Client: The site I am interested in has a phenylalanine on a strand, near a histidine-proline-histidine stretch. It belongs to a Pirin family protein from Aneurinibacillus migulanus, and my design is an 89-residue minibinder.

Target: MGVEIKMIKVITKEGRYKPFDPLRIFDIDIIQPGQGFGMHPHANREIVTYVIDGTLEHQDNLGNKVILEAGGVQRITAGTGIFHSECNRSKDKPVHLLQIWFLPTNKGLPPSWEQKRFTKEQQRNQLFPIVSGTPLRKALHINQDIIMYVSYLETGKAITFTQEEGRRIFLFVMEGELTLNRSMTLNRHNSARVTETSTLEVTTNSGTHFMLIDLP

Starting binder: DDIEIAASLLRREFLSFIPDASPEVLGDNEFALYDPRDDSEIIVEIESVRKESDGSLVARTIIEKDGVTMRAVFRISPDGGVELLEMSN

In silico complex, binder last:
Amino acid sequence: MGVEIKMIKVITKEGRYKPFDPLRIFDIDIIQPGQGFGMHPHANREIVTYVIDGTLEHQDNLGNKVILEAGGVQRITAGTGIFHSECNRSKDKPVHLLQIWFLPTNKGLPPSWEQKRFTKEQQRNQLFPIVSGTPLRKALHINQDIIMYVSYLETGKAITFTQEEGRRIFLFVMEGELTLNRSMTLNRHNSARVTETSTLEVTTNSGTHFMLIDLP
Amino acid sequence: DDIEIAASLLRREFLSFIPDASPEVLGDNEFALYDPRDDSEIIVEIESVRKESDGSLVARTIIEKDGVTMRAVFRISPDGGVELLEMSN
């Protein structure tokens, strides 16, 4: 099988999935050269794809045919229905990507998509917003009250993130490691759900590439 | 028969997109997949199947997901490959 899906989920002791709504799916996909997912349907979901490394071809029934490269982001609003495929057309290089689904604020929207590429320099030593439910000039728009940030944080640098009371954070480490509030270390492919905390400090001993999602 | 074969092959194809899904066969021409992480269900009904001269099956389907009805036509090659030919909603 040339496609690997690593699902990031929390399971209760009773074996049930513990939701973190509106975030529904957070997967790491590794797709080998020439492999992928054929056309399949979605409805009433906000779907974000972030390419970590390699290249991904997206094709859909709305007329989109695009290549996403490292730092590439696509937002799909499935709304009333969309079919799309996701394939690695490279001859010799795997693609590593994040597949992230959110509940939409409104069902039944017209299907649409938006894409942009965000450079490593834009992300260097700061939280750079790539997807946002509120208008942000450089970010893709999403029909949900979230803001998605990415960052390349270098050794010896720190980021402090502050949110309004009652909001939550989902963190995911794509590469390297980071330390939260000088106490908890997350390694590659670890995640954290942060609640009841208004301020978060992120540091790293060796450098890290990570994602932070600000959720209601 | 050809409808049951098409249903089985489409069920396998759709399962590859939803690794944690709980499949349910609802009849010879109908199946459902429940995704517990997303708390969603997709129901696929095959309305008709036509066999082509090369052995491919062309399946006309109705797909229900999250309150949306979509119609799709799939070609299923003899080796089990699945290709979307048409879609509407």

Consultant: That is the target's Phe83. Every structure and binding outcome I describe is a computed prediction, not a measurement.

Client: Comment on whether R37N, K65D, M70R and N89E together favour or disfavour binding.

Consultant: They are predicted to disfavour it strongly. In the starting binder, Arg37 pairs with target Asp27, Lys65 lies against His42 and Ala43, Met70 covers Pro41 and Phe83, and Asn89 hydrogen-bonds to Thr80. The variant has no reliable modelled placement, so I cannot single out a cause.

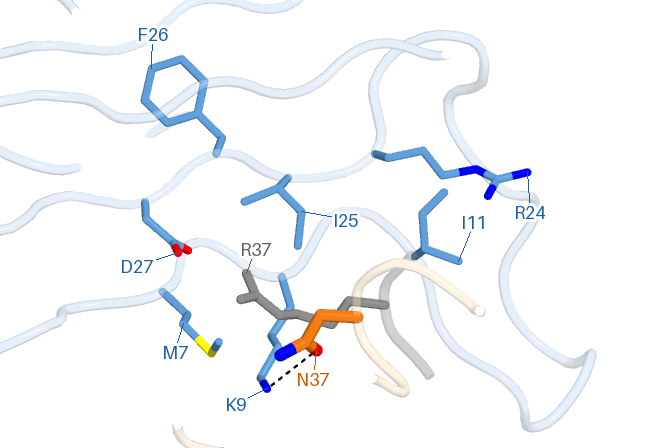
R37N near target Met7, Ile25 and Asp27, with the old side chain gray, the new one orange and target residues blue. Dashes in these pictures mark polar contacts in a single prediction; only those that persist from model to model count as bonds in the text.

Client: Is the R37V, S40K variant expected to keep, gain or lose binding?

Consultant: It is expected to lose a great deal. Val37 still touches target Ile25 but cannot pair with Asp27, and binder Pro19 leaves target Ile5 and Met7. Lys40 brings a positive charge close to the target's Arg45 and Lys107, so repulsion may contribute.

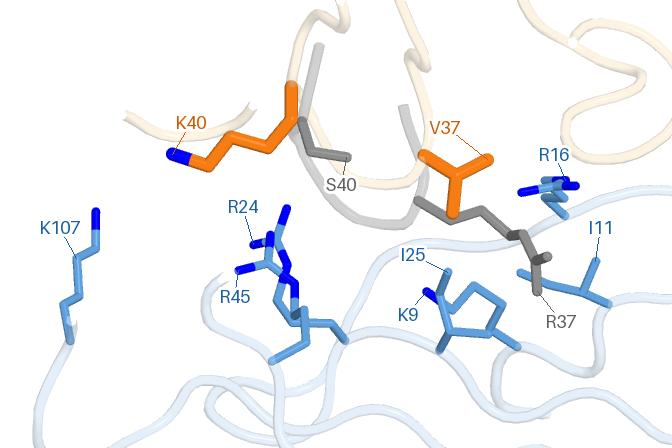
R37V and S40K with target Ile25, Arg45 and Lys107.

Client: If K65L were made, would you call the result a stronger or weaker binder?

Consultant: Stronger, by prediction, and it becomes the parent sequence. Leucine rests on target His42 and Ala43 just as lysine does. Presumably this patch suits a nonpolar side chain, which covers it without burying a charge.

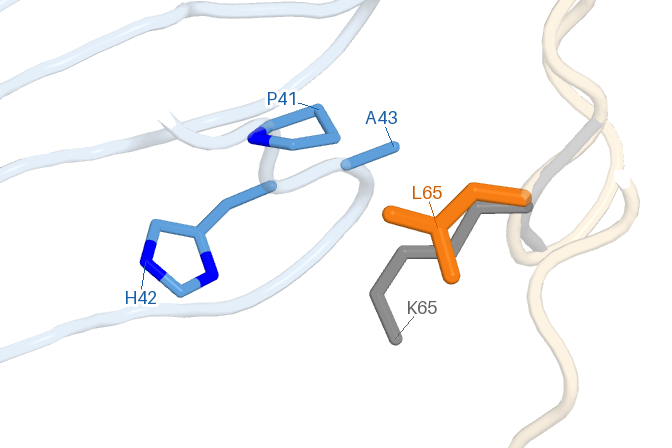
K65L beside target Pro41, His42 and Ala43.

Client: Does E13V favour or disfavour binding?

Consultant: Neither, in the prediction, so it is not kept. Glu13, on the binder's first helix, only grazes target Gly38, and valine makes no consistent contact. There seems little to lose in that exchange.

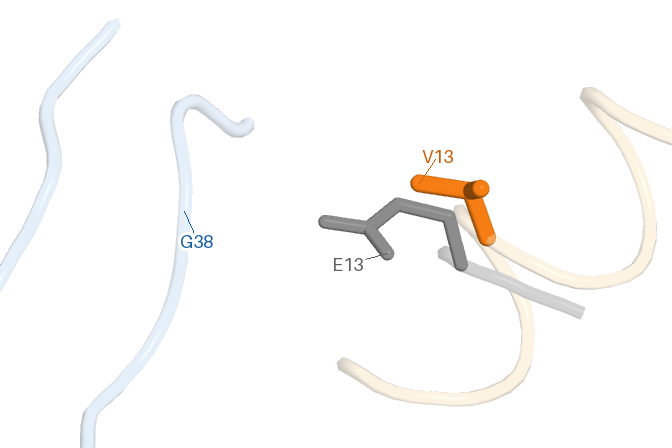
E13V near target Gly38.

Client: Would you expect P36N with D39E to keep, gain or lose binding?

Consultant: I expect a gain, and both enter the parent sequence. Asn36 gives up the proline's contact with target Tyr17. Glu39, a carbon longer than aspartate, forms a salt bridge with target Arg24, which Asp39 hardly reaches. That is a plausible reason, though the substitutions are not separated.

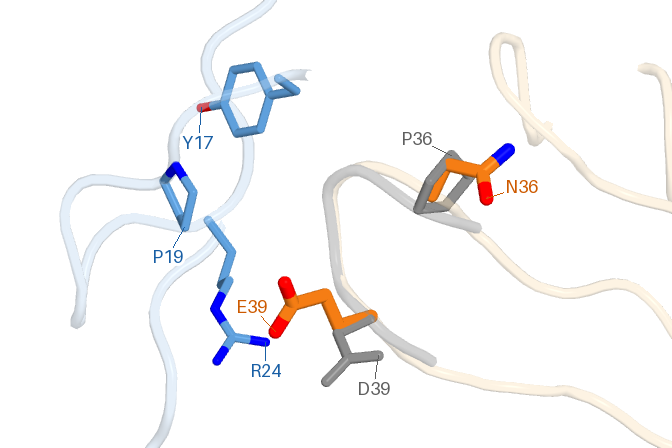
D39E and P36N with target Tyr17 and Arg24.

Client: Would F17W, L65M, D66N and V68I make a stronger or weaker binder?

Consultant: Neither; predicted binding is comparable, and the parent sequence stays. Trp17 trades target Phe37 for Met39 and Pro41, Met65 keeps the leucine's partners, and Ile68 adds Asn44. Asn66 loses salt bridges to target Arg45 and Lys107 but hydrogen-bonds to the Ala43 backbone. Gains and losses may cancel.

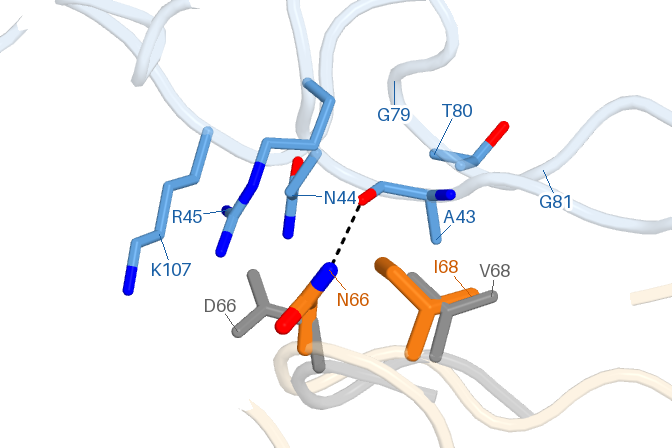
V68I and D66N with target Ala43, Asn44, Arg45, Thr80 and Lys107.

Client: Comment on the effect of D38S.

Consultant: It is predicted to disfavour binding. Asp38 sits in a binder loop against target Ile25 and Trp101, with backbone hydrogen bonds to Arg24 and Arg45 and a salt bridge to Arg45. Serine retains those hydrogen bonds but loses the bridge and the packing on Arg45, which suggests the carboxylate matters.

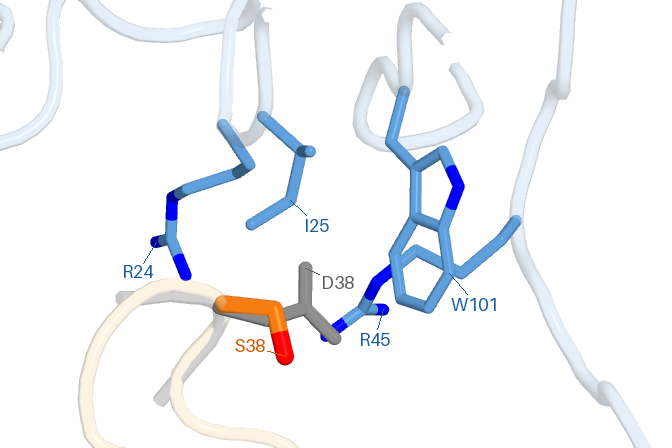
D38S among target Arg24, Ile25, Arg45 and Trp101.

Client: Is the I63W, D66N variant likely to keep, gain or lose binding?

Consultant: Likely to keep it, as modelled, without replacing the parent sequence. Trp63, on a binder strand, stays on target Phe83 and extends to Pro41, so there appears to be room for a large ring. Asn66 again exchanges its salt bridges for a hydrogen bond to target Ala43.

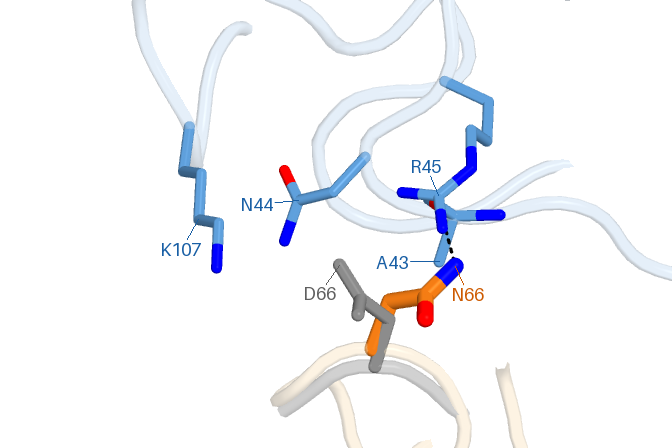
D66N with target Ala43, Asn44, Arg45 and Lys107.

Client: With D38N and D66A, is the binder stronger or weaker?

Consultant: Weaker, by prediction. Asn38 hydrogen-bonds to target Arg45 and Ala66 keeps the backbone bond to Asn44, but neither can form the aspartates' salt bridges. Since variants with Asn66 hold level and D38S alone does not, I suspect position 38 more.

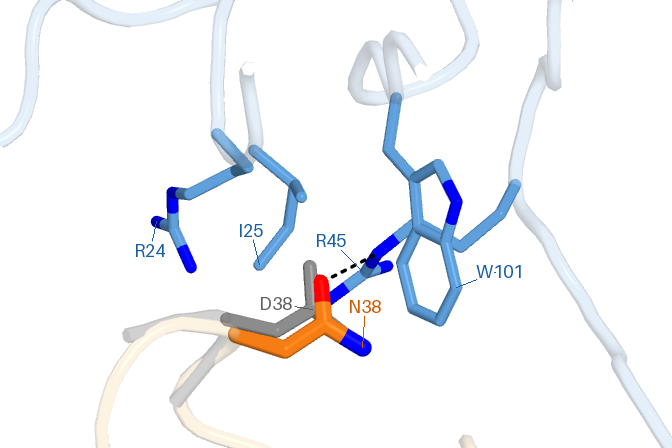
D38N with target Arg24, Ile25, Arg45 and Trp101.

Client: Do F17Y, A32V, R37D and M87L favour or disfavour binding?

Consultant: They strongly disfavour predicted binding. Tyr17 and Leu87 keep their predecessors' target contacts, and position 32 remains off the interface. Asp37 loses the arginine's packing and its bridge to target Asp27, while neighbouring binder Asp38 loosens its hold on Arg45. Reversing the charge near an acidic residue is my main suspect.

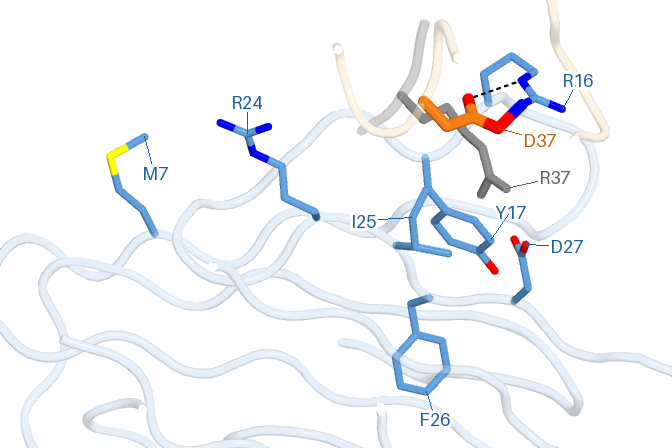
R37D near target Met7, Ile25 and Asp27.

Client: What is expected of F14K, P19G, D35Y and D66Y: binding kept, gained or lost?

Consultant: A large loss is expected. Lys14 abandons the phenylalanine's contact with target Pro41, and Gly19 no longer covers Ile5 and Met7. Tyr35 reaches target Trp101, and Tyr66 hydrogen-bonds to Arg45 in place of a salt bridge. These additions probably cannot offset the lost nonpolar packing.

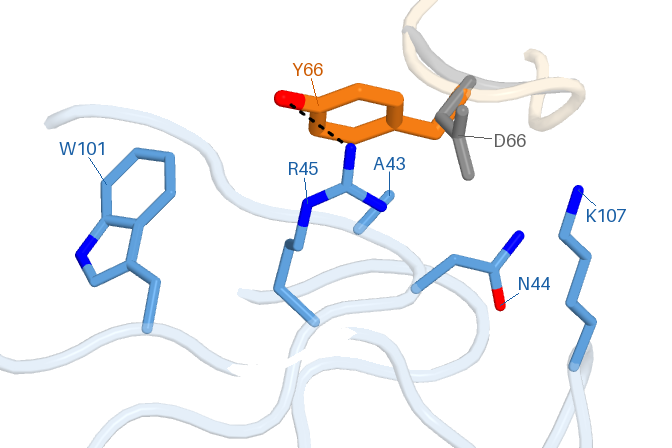
D66Y with target Ala43, Asn44, Arg45 and Lys107.

Client: If D38W, E39F, I63S and V68W were made, would the result be stronger or weaker?

Consultant: Much weaker, in the prediction. Rings at binder positions 38 and 39 pack against target Arg45 and Arg24 but remove the acids that pair with them. Ser63 loses target Phe83, and Trp68 leaves Ala43. Added bulk seems a poor replacement for matched charges, though any of these could contribute.

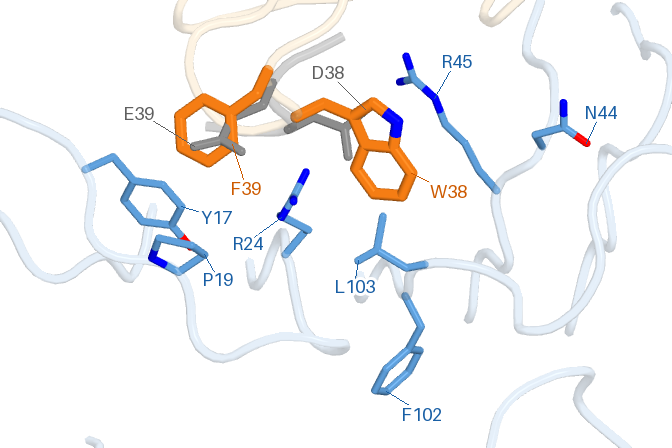
D38W and E39F with target Arg24, Arg45, Phe102 and Leu103.

Client: Comment on S16N, R37N, V68I and F74I together.

Consultant: They neither favour nor disfavour predicted binding, and none is kept. Asn16 stays peripheral, Ile68 adds target Asn44, and Ile74 remains on Phe83. Asn37 keeps target Ile25 but loses Met7 and the Asp27 salt bridge. That bridge therefore looks dispensable here, and its loss is unlikely to be the whole explanation for the earlier setbacks.

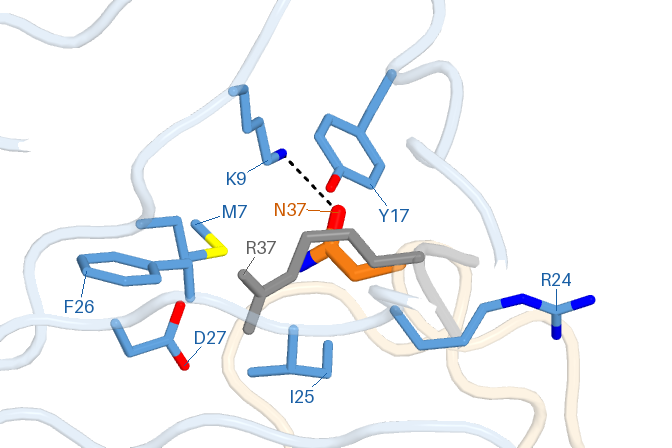
R37N with target Met7, Ile25 and Asp27.

Client: Should the E13Q, I63V, M87L, S88K variant keep, gain or lose binding?

Consultant: It is predicted to gain, and becomes the parent sequence. Gln13 packs against target Gly38 and hydrogen-bonds to the Met39 backbone, where glutamate merely grazes the surface. Val63 and Leu87 keep target Phe83 while adding Pro41 and Asn61 respectively, and Lys88 makes no lasting contact. Binder Phe14 also reaches target His40 and Phe83. The fit looks closer, but no one substitution can take the credit.

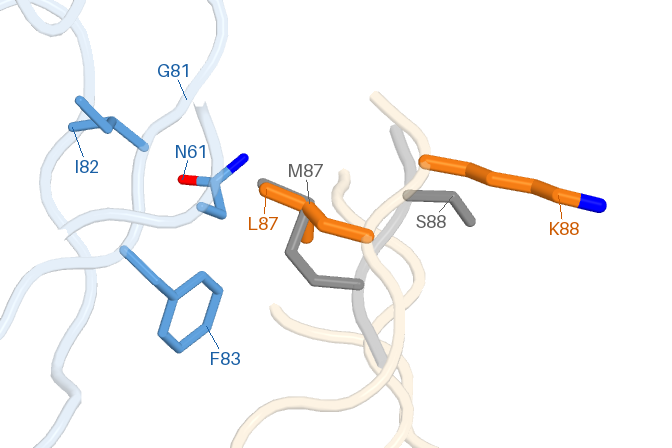
M87L and S88K near target Asn61 and Phe83.

Client: Would P19L give a stronger or weaker binder?

Consultant: A weaker one, as computed. Leucine touches target Ile5 and Met7 just as the binder's proline does, so those contacts do not explain it. Binder Phe17 loses target Pro41, and Leu84 loses Met39; perhaps proline's rigidity helps position the loop and the helix before it.

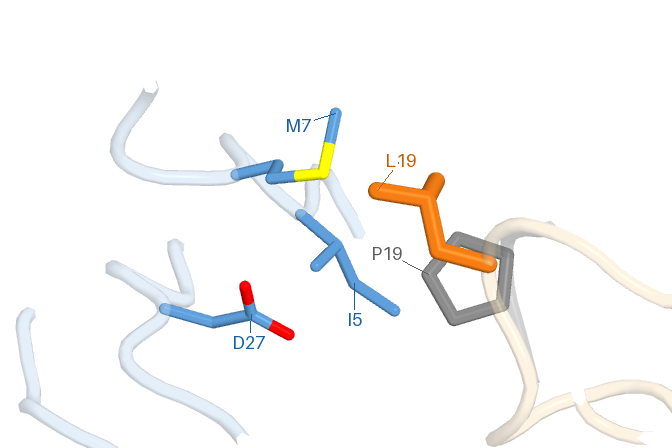
P19L with target Ile5 and Met7.

Client: Do F14N and L87K favour or disfavour binding?

Consultant: They are predicted to disfavour it heavily, and the binder sits differently. Phe14 lies against target His40, Pro41 and Phe83, whereas Asn14 only skims the surface. Lys87 loses the leucine's hold on target Asn61 and Phe83. Polar side chains probably cannot stand in for this nonpolar cover.

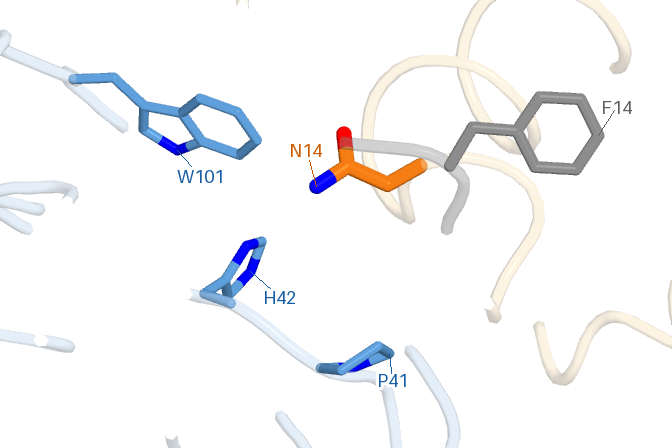
F14N near target Pro41, His42 and Trp101, with the old binder laid onto the new pose.

Client: Is L65F with M70R expected to keep, gain or lose binding?

Consultant: Expected to lose much of it. Phe65 spreads onto target Gly81 and Phe83, the residues Met70 covers in the parent sequence, while Arg70 leaves them and hydrogen-bonds to the Thr80 backbone. Binder Phe14 loses target Phe83, and Phe17 and Val63 lose Pro41. Crowding, the new charge or both may be responsible.

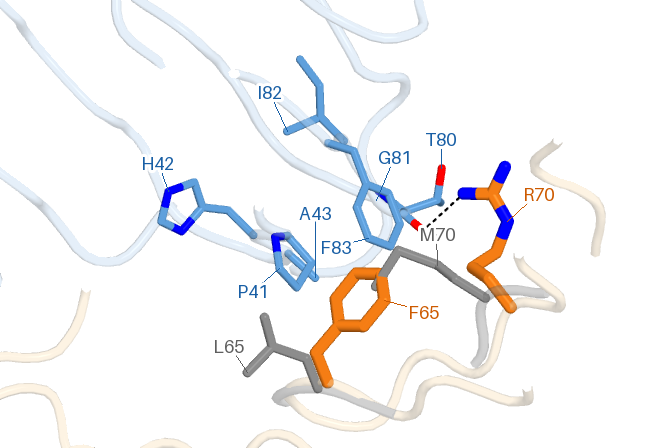
L65F and M70R with target Pro41, His42, Thr80, Gly81 and Phe83.

Client: Which design is best overall?

Consultant: The one carrying E13Q, P36N, D39E, I63V, K65L, M87L and S88K. Its predicted binding is far better than the starting binder's, and its interface is modelled with confidence.

Final binder: DDIEIAASLLRRQFLSFIPDASPEVLGDNEFALYDNRDESEIIVEIESVRKESDGSLVARTIVELDGVTMRAVFRISPDGGVELLELKN

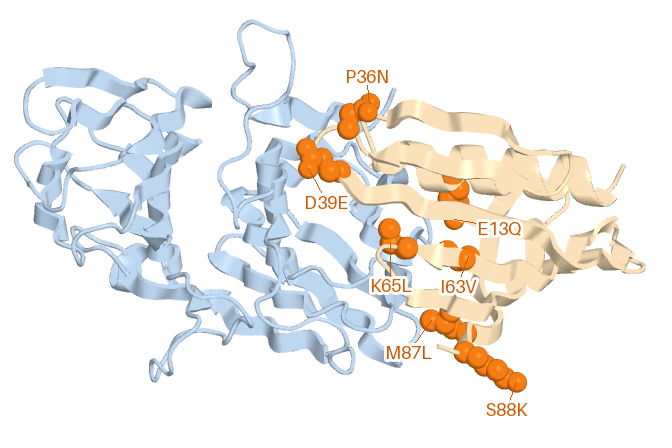
The final complex, with the target pale blue, the binder pale orange and side chains that differ from the start as orange spheres.

Client: What does this target want from a binder?

Consultant: The predictions favour nonpolar cover over the target's Phe83 and its His40 to Ala43 stretch. Binder Phe14 and Phe17 supply it from the helix, and Val63, Leu65, Val68, Met70, Ala72, Phe74, Leu84 and Leu87 from the strands. Size has some latitude at 17, 63, 68 and 74, and leucine beats lysine at 65.

Beside that patch, they favour acidic side chains facing the target's arginines, most clearly Asp38 against Arg45. Glu39 arrives with an improvement, although its bridge to target Arg24 is not evident in the final model, and Asp66 can give way to asparagine. At the edges, proline is preferred to leucine at 19, and Gln13 offers a hydrogen bond to the target's backbone. Arg37 pairs with target Asp27, though asparagine is tolerated in one combination.

The predictions argue against removing the charge at 38. With less certainty, because these substitutions come in groups, they also argue against polar or charged residues at 14, 63, 70 and 87, valine or aspartate at 37, and a lysine at 40 facing the target's Arg45 and Lys107.